# Antibody Recognition of a Bacterial DUF1902 Domain-Containing Protein

Target, a bacterial DUF1902 domain-containing protein: MLIGKELHIDVFWDEEACVWVATSEDVPGLVTEADTQEDLMKKLRVMLPELLELNGVHIGREIPIEVSSKRKELLHLALAC

Starting antibody Fv, with each chain numbered sequentially: VH: EVQLQESGPSLVKPSQTLSLTCSVTGDSITRGRQSWIRKFPGNKLEYMGYISGKDRIHYHPSLKSRISITRDTSKNQHYLQLSSVTTEDTATYYCANNKGAYWGEGTLVTVSA VL: DIVLTQSPATLSVTPGDSVSLSCRASQSVEDFLHWYQQKSHESPRLLIKYATTLESGIPSRFSGSGSGTDFTLSINSVETEDFGMYFCQQDLLLPITFGGGTKLEIK

All structures and substitution effects described here are computed, not measured.

## Contacts with the target's acidic patch and helix

Round 1 introduces heavy Gly32→Asn/light Asp91→Gln, and predicted affinity falls sharply. In the starting design, heavy Gly32 forms a backbone hydrogen bond with target Ala17, and light Asp91 grazes target Lys43. The variant cannot be placed reliably, so crowding of that backbone contact is only a possible cause. The starting design remains the reference, the best design so far and the basis for the next round.

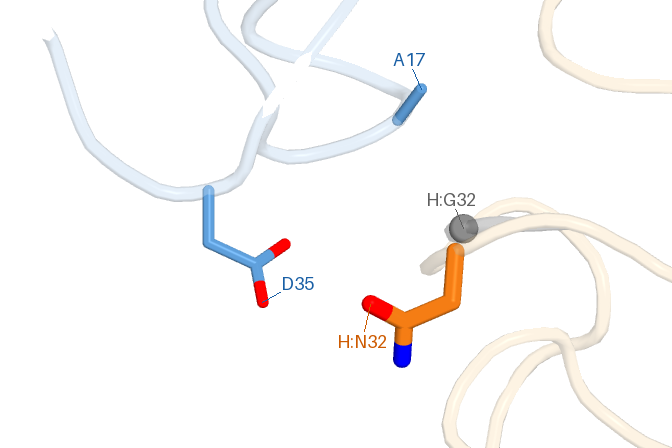
Heavy Gly32→Asn is shown near target Ala17 and Asp35, with the old residue gray, the new one orange and target residues blue. Dashes in these pictures mark polar contacts in a single prediction; the discussion ignores those that don't recur across predictions.

In round 2, heavy Tyr50→Asp/light Leu92→Ile is predicted to be tolerated, with no clear gain, and is not retained. Neither residue at heavy 50 touches the target consistently. Light Ile92 keeps leucine's contact with target Val46 but loses that with Lys43, while heavy Arg33 gains a salt bridge to target Glu33. These changes may offset each other.

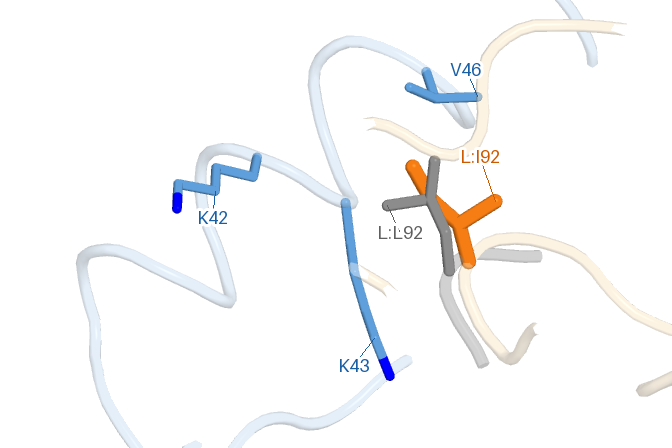
Light Leu92→Ile is shown beside target Lys42, Lys43 and Val46.

Round 3 combines heavy Lys54→Arg/light Leu92→Ile and is predicted to boost binding. Heavy Lys54 pairs with target Asp14 alone, whereas arginine lies against Asp14 and forms salt bridges with both it and Glu15. Light Ile92, like leucine, rests on target Lys43 and Val46. Arginine's broad charged group plausibly suits the acidic patch, although its effect is not isolated. Both substitutions enter the reference.

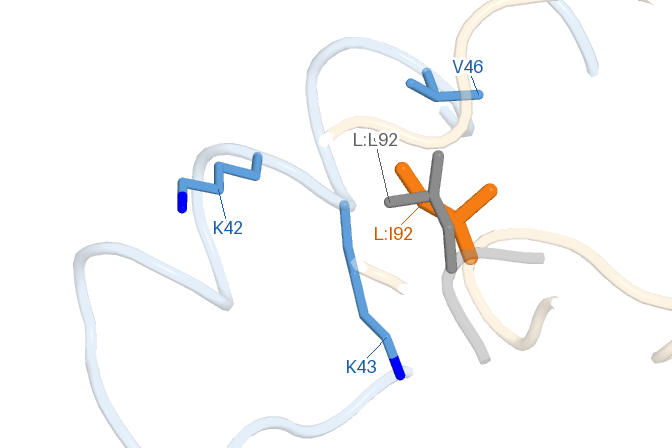
Light Leu92→Ile appears with target Lys42, Lys43 and Val46.

With heavy Arg54→Gly/light Ile92→Leu in round 4, predicted affinity drops steeply. Glycine gives up the salt bridges and only brushes target Asp14 and Glu16, while light Leu92 still meets target Lys43 and Val46. The missing positive side chain is the likelier cause.

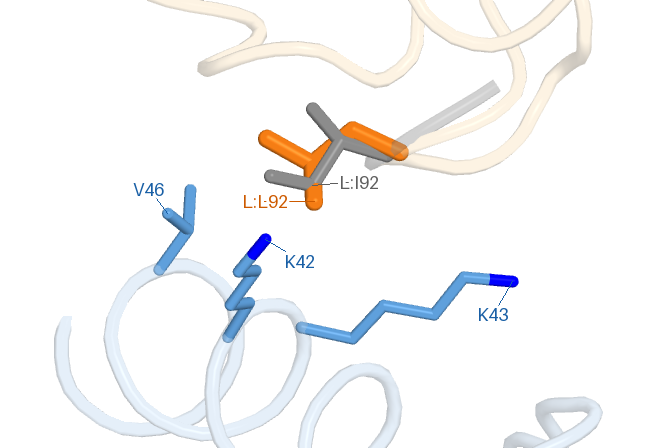
Light Ile92→Leu is drawn against target Lys42, Lys43 and Val46.

Round 5, heavy Arg56→Leu/light Leu93→Asn, is predicted to diminish binding. Heavy Arg56 bridges target Asp14 and Glu33 and lies on Val21, whereas leucine contacts only Val31. Target Glu33 also exchanges heavy Ser52 for heavy Arg33 and Tyr50 as partners. Light Asn93 keeps target Val46, loses Met47 and hydrogen-bonds to Glu50. The new polar contacts apparently do not repay the losses.

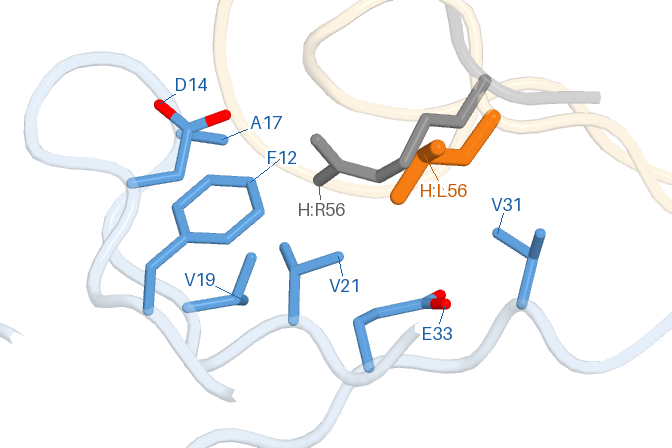
Heavy Arg56→Leu is shown among target residues including Asp14, Val21, Val31 and Glu33.

## The CDR1 loops and their neighbours

Light Phe32→Trp/light Ile92→Ser, in round 6, is predicted to be severely damaging. In the reference, light Phe32 covers target Asp39, Lys42 and Lys43, and light Ile92 adjoins it on target Lys43 and Val46. No dependable binding geometry emerges for the variant. A larger ring and a small polar neighbour may both fit this helical surface poorly.

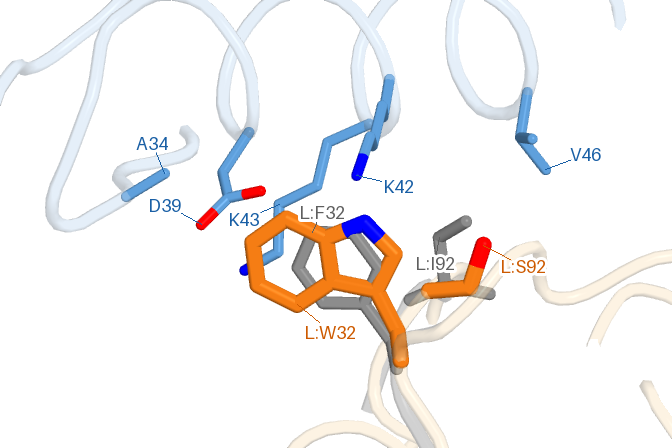
Light Phe32→Trp/light Ile92→Ser is overlaid on the reference pose near target Asp39, Lys42, Lys43 and Val46.

Round 7 makes heavy Arg33→Gln/light Glu30→Val, and predicted affinity rises. Heavy Arg33 sits near the like charge of target Lys43; neutral glutamine removes that pairing and hydrogen-bonds to target Glu33. Light Glu30 rests on target Lys42, while valine only skims Lys42 and Val46. Heavy Arg54 also loses its packing against target Asp14. Charge relief and the new hydrogen bond may outweigh the lost contacts, and both substitutions are carried forward.

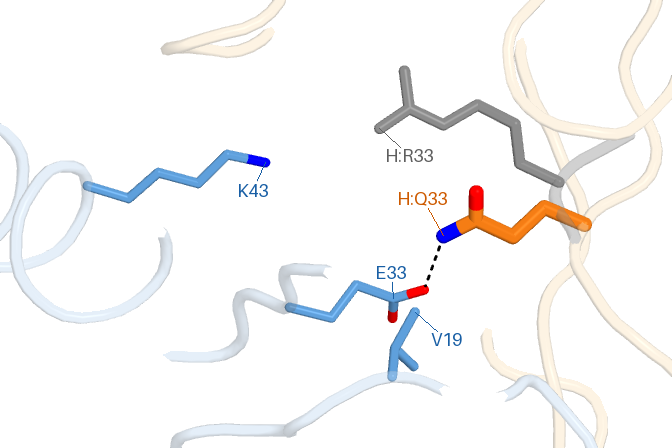
Heavy Arg33→Gln is shown with target Val19, Glu33 and Lys43.

In round 8, heavy Arg31→Tyr/light Asp31→Trp is predicted to diminish binding greatly. Heavy Tyr31 settles on target Glu16, which arginine hardly reaches. Light Trp31 contacts target Glu38 and Lys42 and replaces a like-charge approach to Asp39 with a hydrogen bond, but forfeits the salt bridge to Lys42. The links from heavy Gln33 to target Glu33 and heavy Arg54 to target Asp14 also disappear. Aromatic surface seems a poor exchange for these polar pairings.

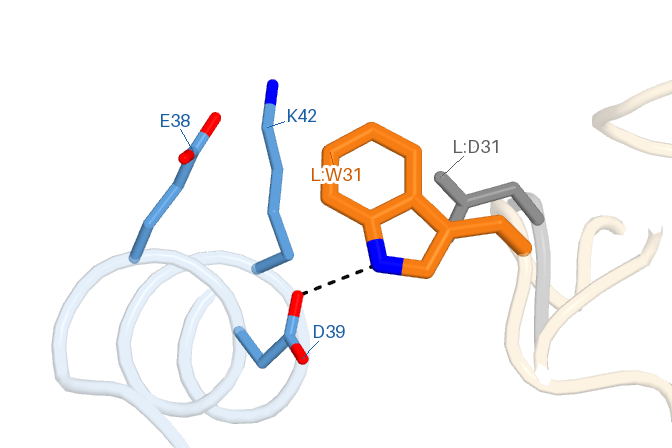
Light Asp31→Trp appears beside target Glu38, Asp39 and Lys42.

Round 9 tests heavy Gly53→Tyr/light Asp31→Arg, with a large fall in predicted affinity. Heavy Gly53 lies just within reach of target Asp14, Glu16 and Ala17, where a ring may not fit. Arginine at light 31 would put a positive charge where aspartate pairs with target Lys42. Both explanations are tentative because the variant's placement is uncertain.

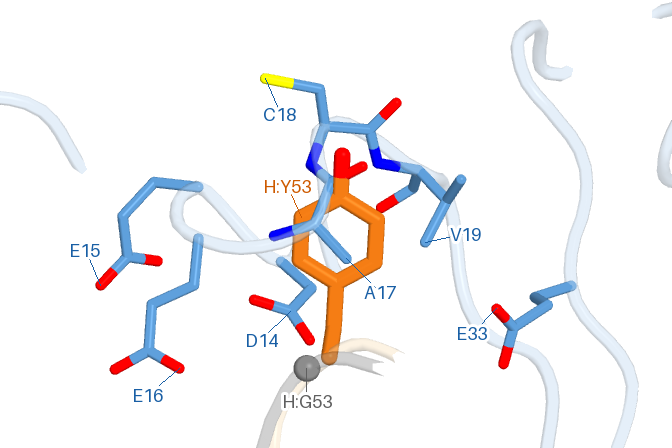
Heavy Gly53→Tyr is superimposed on the reference pose near target Asp14, Glu16 and Ala17.

Heavy Ile29→Val/light Leu94→Glu, in round 10, is predicted to be advantageous. Neither position makes a persistent target contact before or after, although heavy Arg56 gains contact with target Val31. An indirect effect on loop shape is possible, but the contacts do not establish a cause. This variant becomes the reference.

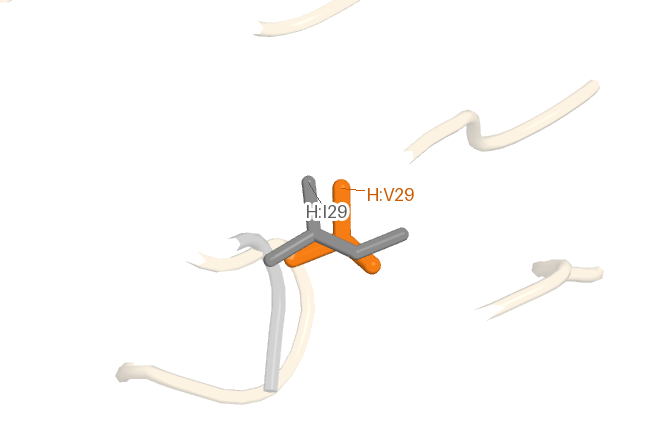
Heavy Ile29→Val is shown with no target residue close enough to draw.

Round 11 brings heavy Arg31→Ile/light Phe32→Tyr, and predicted affinity falls markedly. Heavy 31 remains a marginal contact. Light Tyr32 adds a hydrogen bond to the backbone of target Asp39 but leaves Lys42. Heavy Arg54 gains a backbone hydrogen bond with target Glu16, while heavy Thr30, Gly32 and Arg56 lose their respective contacts with target Glu16, Ala17 and Val31. This suggests an unfavorable shift of the heavy loops.

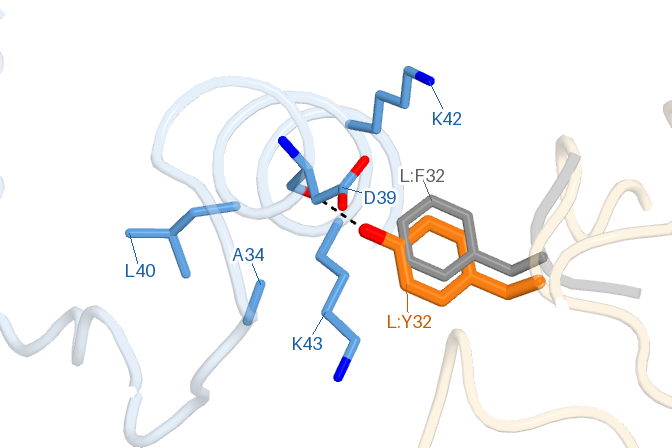
Light Phe32→Tyr is drawn with target residues including Asp39, Lys42 and Lys43.

In round 12, heavy Thr30→His/light Phe32→His is predicted to be highly damaging. Heavy Thr30 normally leans on target Glu16, and light Phe32 on target Asp39, Lys42 and Lys43. The smaller, more polar histidine may cover the lysines' hydrocarbon stems less well than phenylalanine, but no trustworthy model of the complex is available to check this.

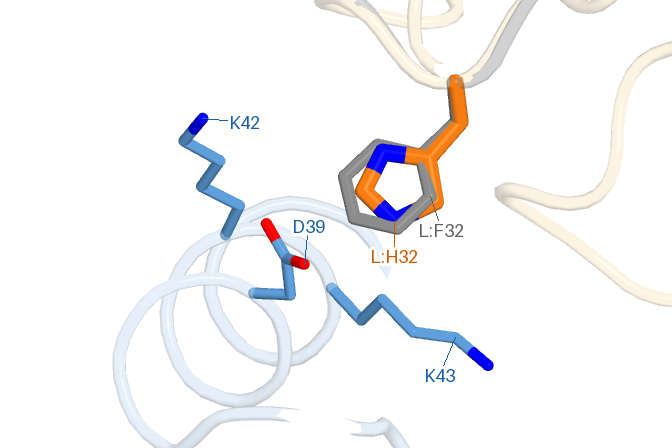
Light Phe32→His is laid onto the reference pose beside target Asp39, Lys42 and Lys43.

## The CDR2 loops and light CDR3

Round 13 pairs heavy Gly32→Glu/light Tyr50→Trp, and predicted affinity drops far below the reference. Heavy Gly32 holds the backbone hydrogen bond to target Ala17, and light Tyr50 lies against target Asp39. As in round 1, replacing this glycine accompanies an unresolved binding mode. The site may lack room for a side chain, though the tryptophan could also contribute.

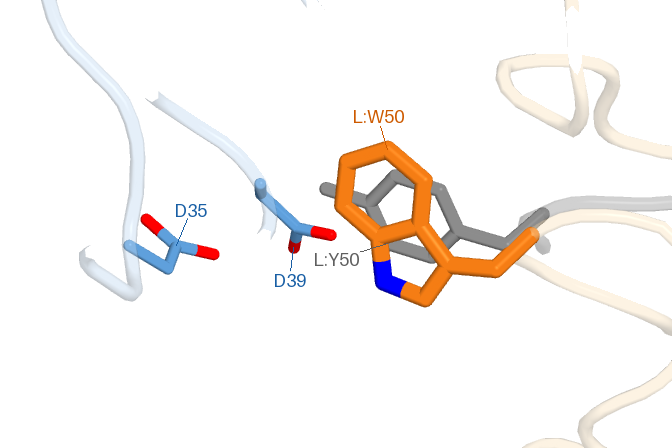
Light Tyr50→Trp is shown near target Asp35 and Asp39.

Heavy Ser52→Gly/light Ile92→Phe, in round 14, is predicted to weaken binding substantially. Glycine removes serine's hydrogen bond to target Glu33, while phenylalanine extends the light 92 contact from target Lys43 and Val46 to Lys42. Heavy Gly32 switches its backbone bond from target Ala17 to Glu16, and heavy Thr30 and Arg56 release target Glu16 and Val31. New hydrogen bonds from heavy Tyr50 to target Glu33 and light Tyr50 to target Asp35 apparently cannot compensate.

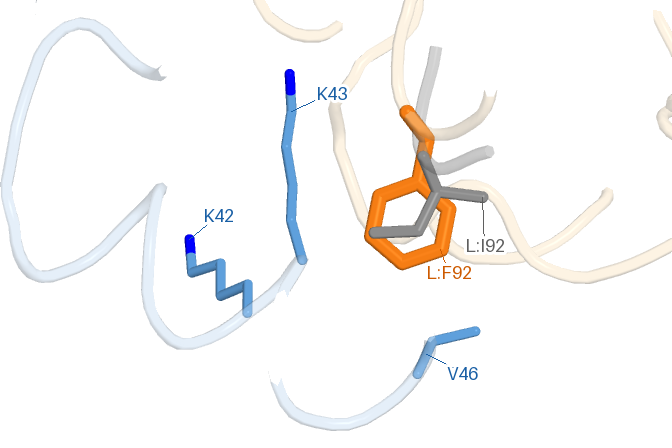
Light Ile92→Phe appears against target Lys42, Lys43 and Val46.

Round 15 applies light Phe32→Tyr/light Leu93→Phe, and predicted affinity falls sharply. Tyrosine again bonds to the backbone of target Asp39, this time losing its packing on that residue. Light Phe93 retains leucine's contacts with target Val46, Met47 and Glu50. Light Val30 gains target Val46, and heavy Arg56 loses target Val31. These modest changes do not readily explain so large a loss.

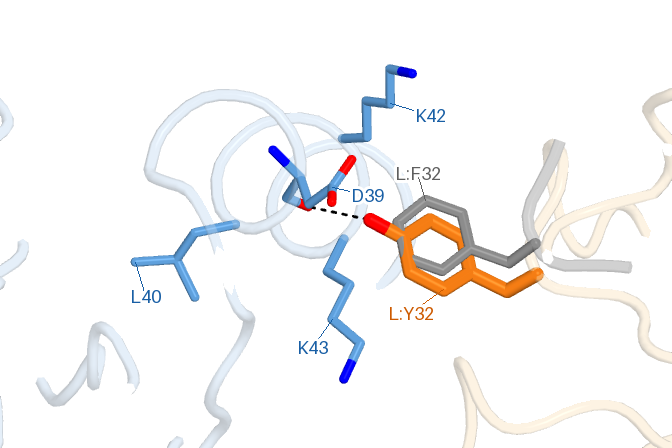
Light Phe32→Tyr is shown with target Asp39, Leu40, Lys42 and Lys43.

In round 16, heavy Gly53→Arg/light Leu93→Pro is predicted to be strongly damaging. The variant has no well-defined position on the target. Despite its complementary charge, arginine may be too large where glycine approaches target Asp14 and Ala17. Proline may distort the light loop that covers target Val46, Met47 and Glu50.

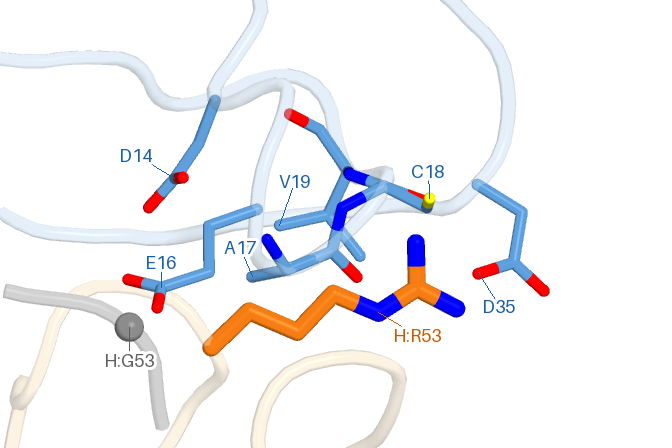
Heavy Gly53→Arg is overlaid on the reference pose near target Asp14, Glu16 and Ala17.

Round 17, heavy Tyr50→Phe/light Leu93→Trp, is predicted to diminish binding. Either ring at heavy 50 only grazes target Glu33, and light Trp93 meets the same target residues as leucine. Heavy Arg56 again loses target Val31. The extra bulk finds no new partner, but the cause of the decline is unclear.

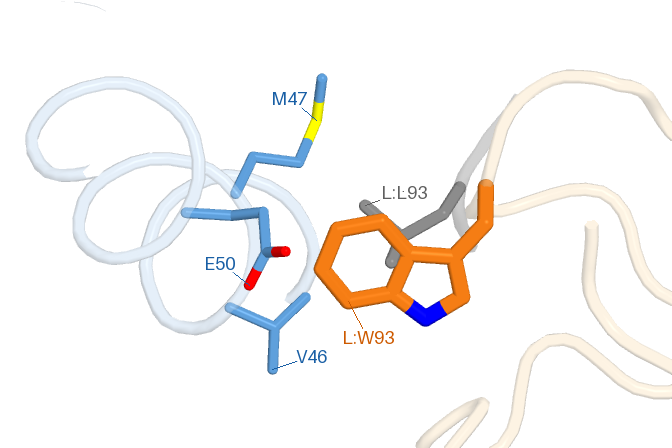
Light Leu93→Trp is drawn beside target Val46, Met47 and Glu50.

## The interface as a whole

The best design is the round 10 reference, carrying heavy Ile29→Val/Arg33→Gln/Lys54→Arg and light Glu30→Val/Leu92→Ile/Leu94→Glu. Its interface is confidently modelled, and its predicted binding is far better than that of the starting design.

Its sequence is: VH: EVQLQESGPSLVKPSQTLSLTCSVTGDSVTRGQQSWIRKFPGNKLEYMGYISGRDRIHYHPSLKSRISITRDTSKNQHYLQLSSVTTEDTATYYCANNKGAYWGEGTLVTVSA VL: DIVLTQSPATLSVTPGDSVSLSCRASQSVVDFLHWYQQKSHESPRLLIKYATTLESGIPSRFSGSGSGTDFTLSINSVETEDFGMYFCQQDILEPITFGGGTKLEIK

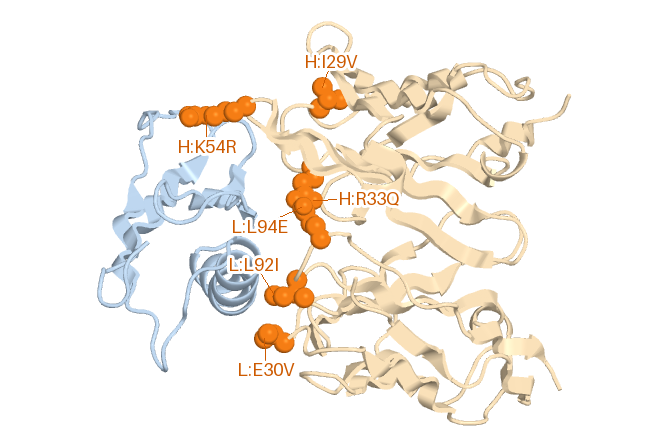
The final complex shows the target in pale blue, the binder in pale orange and side chains that differ from the start as orange spheres.

On the heavy chain, the predictions favor positive and hydrogen-bonding side chains facing the target's acidic strands. Heavy Arg56 bridges target Asp14 and Glu33 while covering Val21 and Val31, and heavy Gln33 and Ser52 hydrogen-bond to target Glu33. Arginine is also favored at heavy 54, although the final model places it against target Phe12 without its earlier salt bridges. Heavy Thr30, Gly32 and Lys99 engage target Glu16, Ala17 and Asp35, respectively.

On the light chain, the predictions favor moderately sized hydrophobic groups along the target helix: Phe32 over target Asp39, Lys42 and Lys43, Ile92 over target Lys43 and Val46, and Leu93 over target Val46, Met47 and Glu50. Around them, light Asp31 pairs with target Lys42, light Tyr50 rests on target Asp39, and light Gln27 hydrogen-bonds to target Glu50.

The predictions disfavor replacing heavy Gly32 or Gly53, removing the charge at heavy 54, heavy 56 or light 31, exchanging light Phe32 for another ring, and placing aromatics at light 92 or 93. Because the substitutions come in pairs, each of these single-position preferences remains an inference.